# Design review: a minibinder against a Cytophagales sensory transduction regulator

## The starting design

The target is a sensory transduction regulator from Cytophagales, possibly a single domain of it. No binding was measured: every structure and outcome here is computed.

Target sequence: MNLKEFSEKFANKIGGDYNEYDDNHSIFIVPLPDERFQTVIAKLVNHEKYNRKAVQVTSKVCRVTENIDYATLLEASKDFVHTNFIVEDDFLKVDTSIFLEHTDDKLIEEAIKEVAYTADEWEFKITGQDNF

Starting binder, 66 residues: QSALQIKVDRKLRRMVRRSPKIKKYLENSGIFGKAFAEGNTAKEVSEKLSEIQLRILLKVLNVLDN

In silico complex, binder last:
Amino acid sequence: MNLKEFSEKFANKIGGDYNEYDDNHSIFIVPLPDERFQTVIAKLVNHEKYNRKAVQVTSKVCRVTENIDYATLLEASKDFVHTNFIVEDDFLKVDTSIFLEHTDDKLIEEAIKEVAYTADEWEFKITGQDNF
Amino acid sequence: QSALQIKVDRKLRRMVRRSPKIKKYLENSGIFGKAFAEGNTAKEVSEKLSEIQLRILLKVLNVLDN
Repeated sequence: MNLKEFSEKFANKIGGDYNEYDDNHSIFIVPLPDERFQTVIAKLVNHEKYNRKAVQVTSKVCRVTENIDYATLLEASKDFVHTNFIVEDDFLKVDTSIFLEHTDDKLIEEAIKEVAYTADEWEFKITGQDNF
Repeated sequence: QSALQIKVDRKLRRMVRRSPKIKKYLENSGIFGKAFAEGNTAKEVSEKLSEIQLRILLKVLNVLDN
């Protein structure tokens, strides 16, 4: 997969925006209902555990606080198709990684959409805010 | 200046000063790049953006902020 070519095509398809942050990162502005939008990061990474190249798709939900009910998040995640909750760098995020050799455009599109909608929904559920 | 313009001005000034990479990203953005080309300060940039653009920028800045 060429991340730049995919990103330009996908952003145009959804009426959103894309811009390259650096050679390995794309930032998507994904439109949502009611004139809302979600920022999603897609990046080419070397997966540390497996030492394989992957596309990581991620979006921030909120900063980690003492009040986050992780059991509730785990229960909710049973309904996700492509993604999961993670904690990374003091943030709760919605995230998925797909090995580069297994990627295709439709899979990445669905991952971006699920990350965007889920992160937006759960930021509001947890915090009552729309900061991310 | 509106309340939203003030929020964006303050956050933009702080983050661009701290990160040349964030500055470059914003300058090359299709949504924001024109305002950055025409404005010389964070205040001027914030004044050249529409309300919807300001809301998008504030969220993008929140995502890029640690």

The binder lies across the target's strands. From helix 2, Lys21 forms a salt bridge with target Asp22 and joins Ile22 and Tyr25 around target Tyr21. Ile31, in the following loop, rests against target Asp17.

Helix 5 sets Ile56, Val60, Val63 and Leu64 on a surface formed by target Tyr21, Ile29, Phe37 and Thr39, while Lys59 and Asn62 reach the target's Asp130–Phe132 loop.

Residues belong to the binder unless marked as the target's. Each mutant is made from and compared with the reference, meaning the best design up to that point.

## Both sides of the interface

The bottom line on Ile31→Arg + Lys59→Val is poorer predicted binding. In the reference, Ile31 touches target Asp17, while Lys59 pairs with target Asp130 and hydrogen-bonds to the backbone of target Phe37. Valine can make neither polar link, which may explain the loss. However, the mutant cannot be placed reliably on the target, and this pair alone does not separate the two mutations.

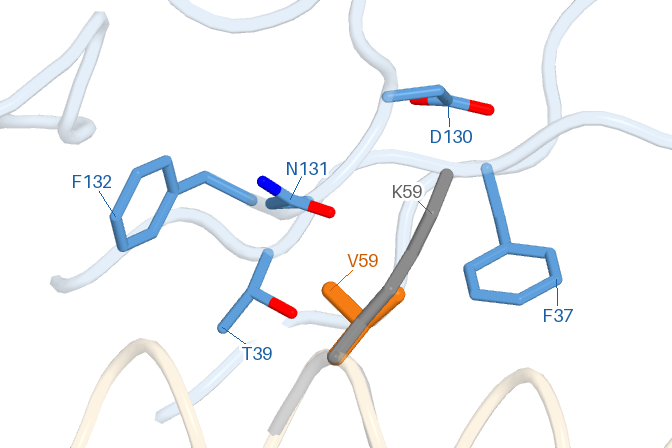
Lys59→Val is overlaid on the earlier pose near target Phe37, Asp130 and Phe132, with the old side chain gray, the new one orange and target residues blue. The close-ups each come from a single predicted structure, whose polar contacts are dashed; some don't hold up in repeat predictions, and the text doesn't count them.

After Lys21→Gln + Leu64→Gln, the modelled interface is plausibly less stable. Both original residues lean on target Tyr21, and Lys21 also pairs with target Asp22. The glutamines remove a charge and a hydrophobic side chain together, so either could be responsible, and the mutant's position is too uncertain to read contacts from. The starting design remains the reference.

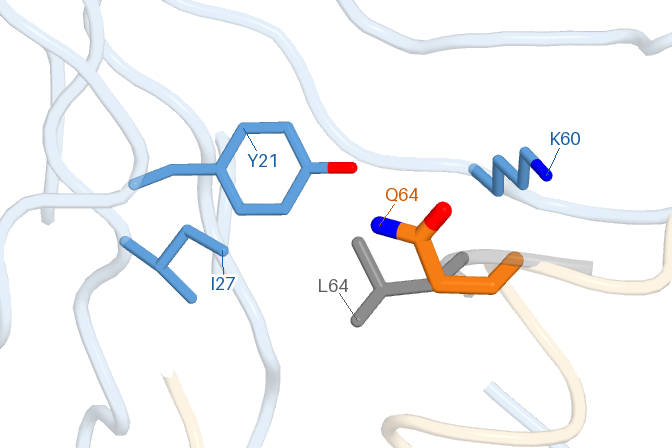
Leu64→Gln is overlaid on the earlier pose beside target Tyr21, Ile27 and Lys60.

## Along helix 5

The Val63→Ser mutant gains predicted affinity and becomes the reference. Like valine, serine sits against target Thr39 and makes a backbone hydrogen bond to target Lys60. Asn62 adds its own backbone bond to that lysine, while Lys59 loses its packing against target Asp130. A smaller, polar residue may let the end of the helix settle more favorably.

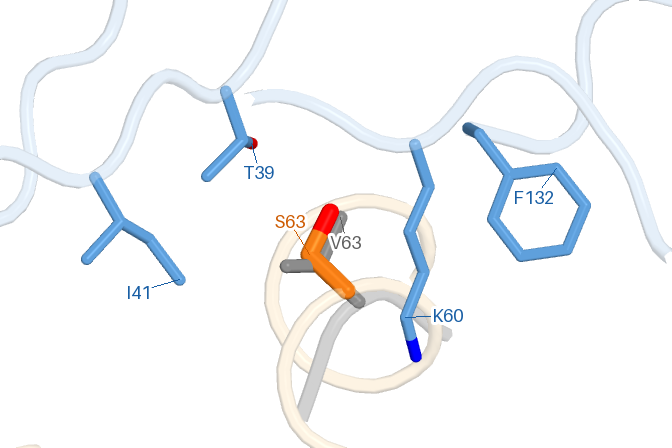
Val63→Ser is shown with target Thr39, Ile41, Lys60 and Phe132.

Ile52→Thr brings no predicted gain or loss and is not carried forward. Isoleucine only grazes target Phe37, and threonine has no lasting contact, so little appears to be at stake in this exchange.

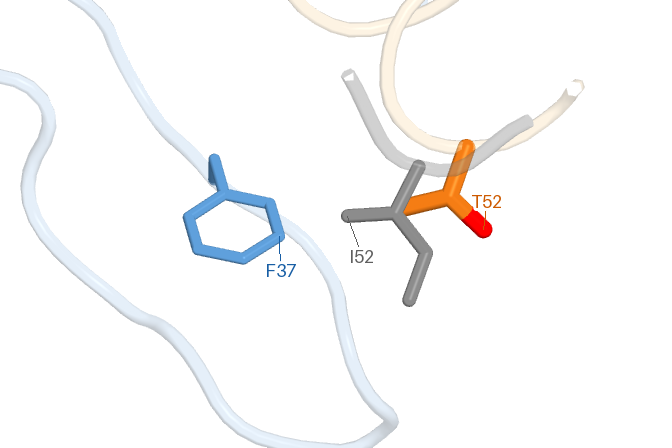
Ile52→Thr is shown beside target Phe37.

## Around target Asp17 and Ile29

Relative to the reference, Ile31→Arg seems to leave predicted complex formation unaffected. Arginine keeps the loop's contact with target Asp17 and adds a salt bridge to it, and Lys59 again packs against target Asp130. The new charge pair may only repay the cost of desolvating and ordering a flexible side chain, and Ile31 stays. This result also points to Lys59→Val as the likelier problem in the earlier double mutant, although the background now includes Ser63.

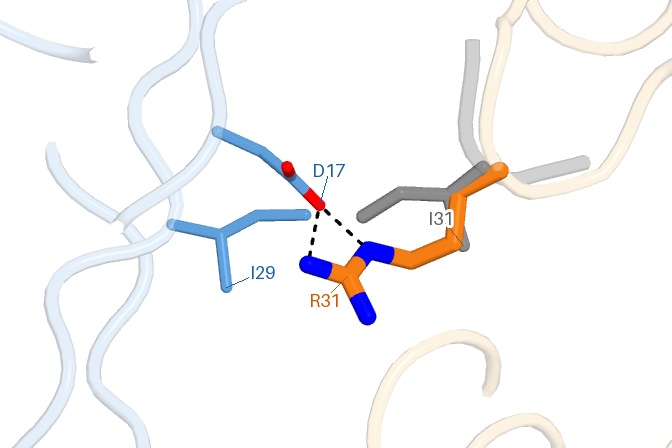
Ile31→Arg is shown with target Asp17 and Ile29.

For Ile56→Lys, the bottom line is greatly improved predicted binding, making it the new reference. Lysine preserves isoleucine's packing against target Ile29 and Phe37 and adds a salt bridge to target Asp17. It probably suits this helix 5 site because its hydrocarbon stem covers the hydrophobic patch while its charged tip reaches the acid.

Nearby contacts shift too. Ser29 and the Gly30 backbone take over from the Tyr25 backbone in hydrogen bonding to target Asn19, and Tyr25 picks up a contact with target Glu20.

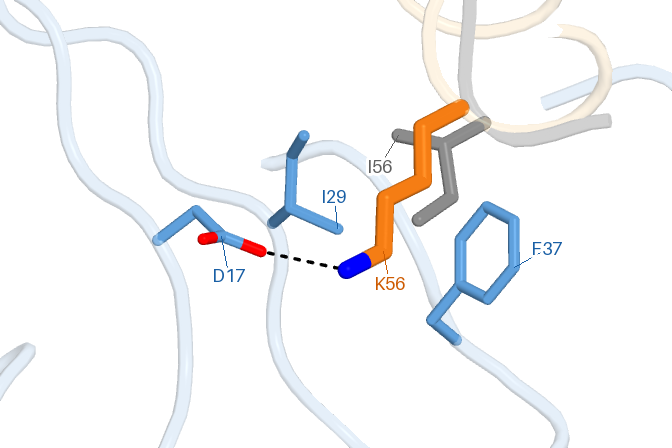
Ile56→Lys is shown with target Asp17, Ile29 and Phe37.

With Val16→Thr + Phe32→Trp, the modelled interface is plausibly more stable, and both mutations are carried forward. Position 16, in helix 1, makes no persistent contact before or after. In the loop, tryptophan reaches target Ile29 where phenylalanine had no regular partner, though Ser29 and Gly30 lose their bonds to target Asn19. The larger ring is an appealing explanation, but neither mutation is tested alone.

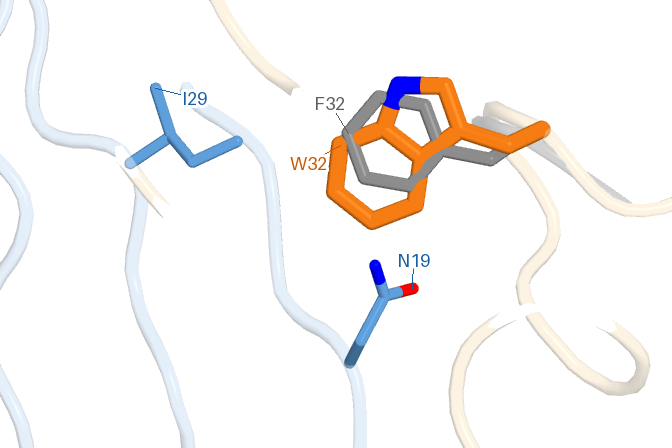
Phe32→Trp is shown with target Asn19 and Ile29.

## Helices 4 and 5 and target Phe37

The Lys59→Phe mutant loses a great deal of predicted affinity. The ring touches the same target residues as lysine (Phe37, Asp130, Asn131 and Phe132), and Lys56 gains packing against target Asp17. Missing are the salt bridge to target Asp130 and the hydrogen bond to the target's Phe37 backbone. This suggests that packing cannot substitute for the charged amine, and Lys59 stays.

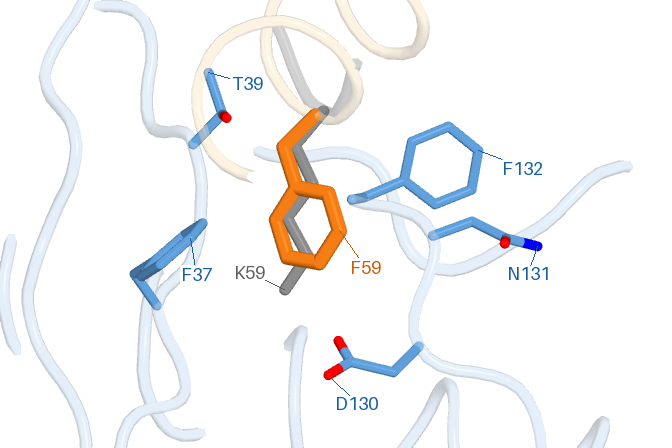
Lys59→Phe is shown with target Phe37, Asp130, Asn131 and Phe132.

Lys48→Ala is one to drop, as it is predicted to bind worse. Neither side chain at this helix 4 position holds a contact with the target. Elsewhere, Trp32 leaves target Ile29 and Ser29 regains its bond to target Asn19. The effect may be indirect, since contacts at the mutated site do not explain it.

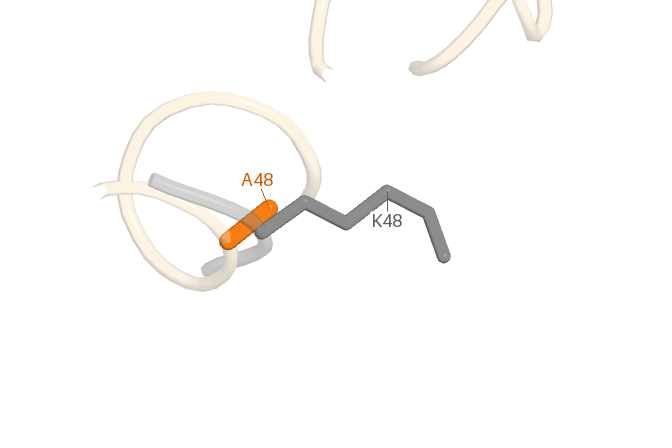
Lys48→Ala is shown with no target residue near enough to draw.

Compared with the reference, Lys56→Tyr seems to strongly disfavor complex formation in the model, and it is set aside. Tyrosine retains contact with target Phe37 but gives up both target Ile29 and the salt bridge to target Asp17. Trp32 also comes off target Ile29, and Ile52 and Arg55 come off target Phe37. The rigid, neutral ring apparently disturbs its neighbors as well as removing the charge pair.

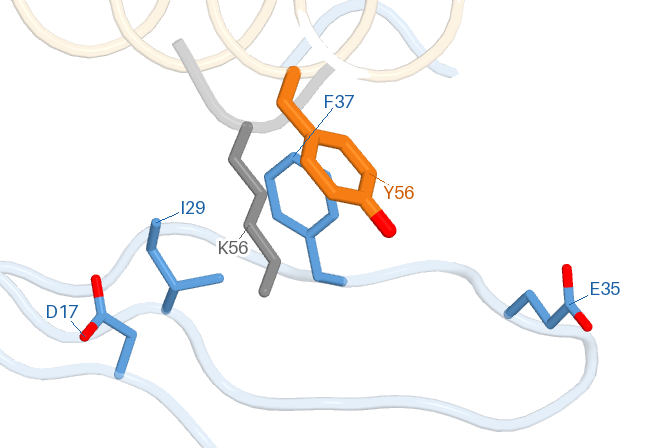
Lys56→Tyr is shown with target Asp17, Ile29, Glu35 and Phe37.

## Helix 2 and the loop beside target Asn19

The verdict on Gly30→Ala is that predicted binding is unaffected. Either residue merely brushes target Asn19, so the loop seems to accommodate a methyl group without profiting from it. The reference keeps glycine.

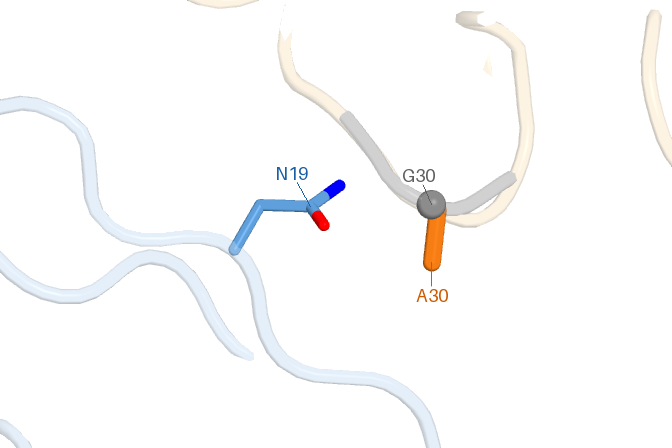
Gly30→Ala is shown beside target Asn19.

The computed interface after Ile31→Val is plausibly less stable, so isoleucine stays. Valine still touches target Asp17, but Trp32 loses target Ile29 while Ser29 bonds to target Asn19, the same exchange seen with Lys48→Ala. Since arginine was tolerated in an earlier reference, a longer side chain here may help position the loop.

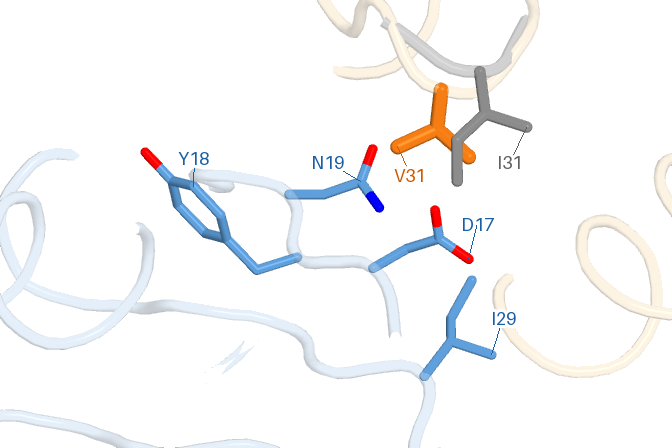
Ile31→Val is shown with target Asp17, Tyr18, Asn19 and Ile29.

The Tyr25→Leu mutant is predicted to gain affinity and takes over as the reference. Leucine keeps contact with target Asn19 and Tyr21 but not with target Glu20 or Ile27, and Ile22 also parts from target Tyr21. In return, Ser29 hydrogen-bonds to target Asn19, and Trp32 packs against that residue without leaving target Ile29. A smaller side chain on helix 2 may give the loop room to make these contacts together.

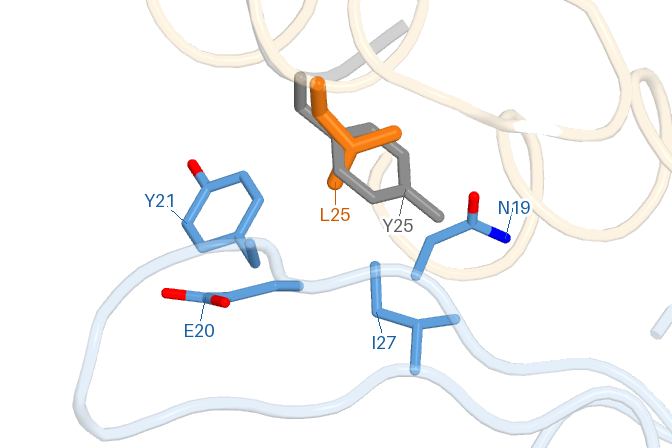
Tyr25→Leu is shown with target Asn19, Glu20, Tyr21 and Ile27.

## The binding face of helix 5

Lys56→Tyr, now alongside Leu25, is a mutant to drop, with far weaker binding expected. No dependable bound arrangement emerges, so its contacts are unknown. The result agrees with the earlier tyrosine mutant and supports a role for lysine's combination of packing and charge pairing with target Asp17.

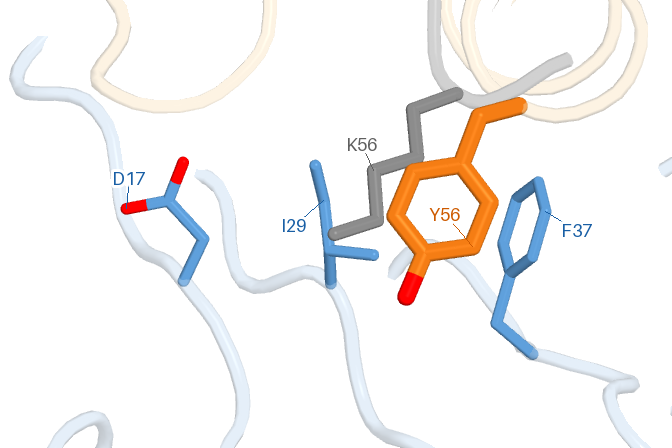
Lys56→Tyr is shown with target Asp17, Ile29 and Phe37.

Against the reference, Asn62→Gln seems to disfavor predicted complex formation and is not kept. The backbone bond to target Lys60 and the packing against target Phe132 survive, but the hydrogen bond to the target's Asn131 backbone disappears. The extra methylene probably carries the amide out of position. A new bond from Lys59 to the target's Phe132 backbone does not appear to compensate.

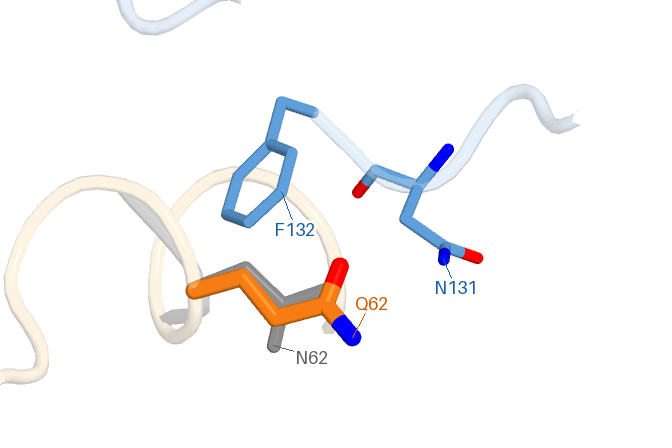
Asn62→Gln is shown with target Asn131 and Phe132.

The bottom line on Lys59→Met is much poorer predicted binding, so lysine is retained. Methionine lies against target Phe37, Gln38 and Phe132, but makes neither the salt bridge to target Asp130 nor the bond to the target's Phe37 backbone. Ile52 also loses contact with target Phe37. Because methionine roughly mimics lysine's flexible stem, this strengthens the case that the amine is what matters.

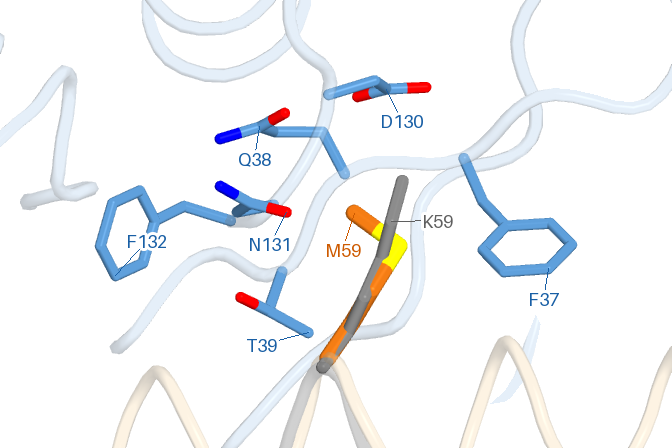
Lys59→Met is shown with target Phe37, Gln38, Asp130 and Phe132.

After Val60→Phe, the modelled interface is plausibly far less stable, and valine stays. Valine sits on target Ile27 and Ile29, and the ring extends this to target Phe37 and Thr39. Yet Ser29 and Trp32 lose their contacts with target Asn19, Lys21 loses packing against target Asp22, and Lys59 ends up near the like-charged target Arg36. The added bulk probably wedges the binder out of alignment.

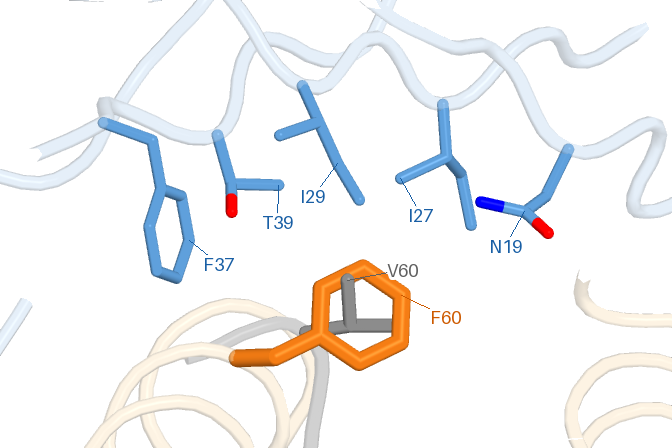
Val60→Phe is shown with target Asn19, Ile27, Ile29, Phe37 and Thr39.

## The whole interface

The best design carries Val16→Thr + Tyr25→Leu + Phe32→Trp + Ile56→Lys + Val63→Ser. It is predicted to bind far better than the start, and its interface is modelled with confidence.

Final binder: QSALQIKVDRKLRRMTRRSPKIKKLLENSGIWGKAFAEGNTAKEVSEKLSEIQLRKLLKVLNSLDN

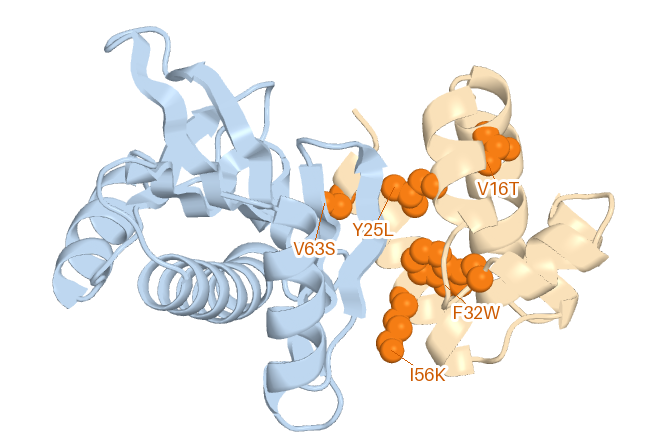
The final complex is shown with the target pale blue, the binder pale orange and the side chains that differ from the start as orange spheres.

## What this target wants from a binder

The predictions most strongly favor two lysines on helix 5, each combining packing with a charge pair. Lys56 crosses target Ile29 and Phe37 to reach target Asp17, and Lys59 links target Asp130 with the target's Phe37 backbone. Nearby they favor compact residues: valine at 60 over target Ile27 and Ile29, asparagine at 62 for the target's Asn131 backbone, and serine at 63 against target Thr39.

Around target Asp17 and Asn19, the models favor leucine over tyrosine at 25 and isoleucine over valine at 31. Trp32 is supported only together with Thr16. Lys21 and Leu64, both on target Tyr21, look worth keeping as a pair, and so does Lys48 despite its lack of direct contact.

The predictions argue against trading either helix 5 lysine for an aromatic or hydrophobic residue, placing a bulky ring at 60, or lengthening the amide at 62. They reward added contacts only selectively, so a new side chain is best judged by how it affects the rest of the interface as well as by what it touches.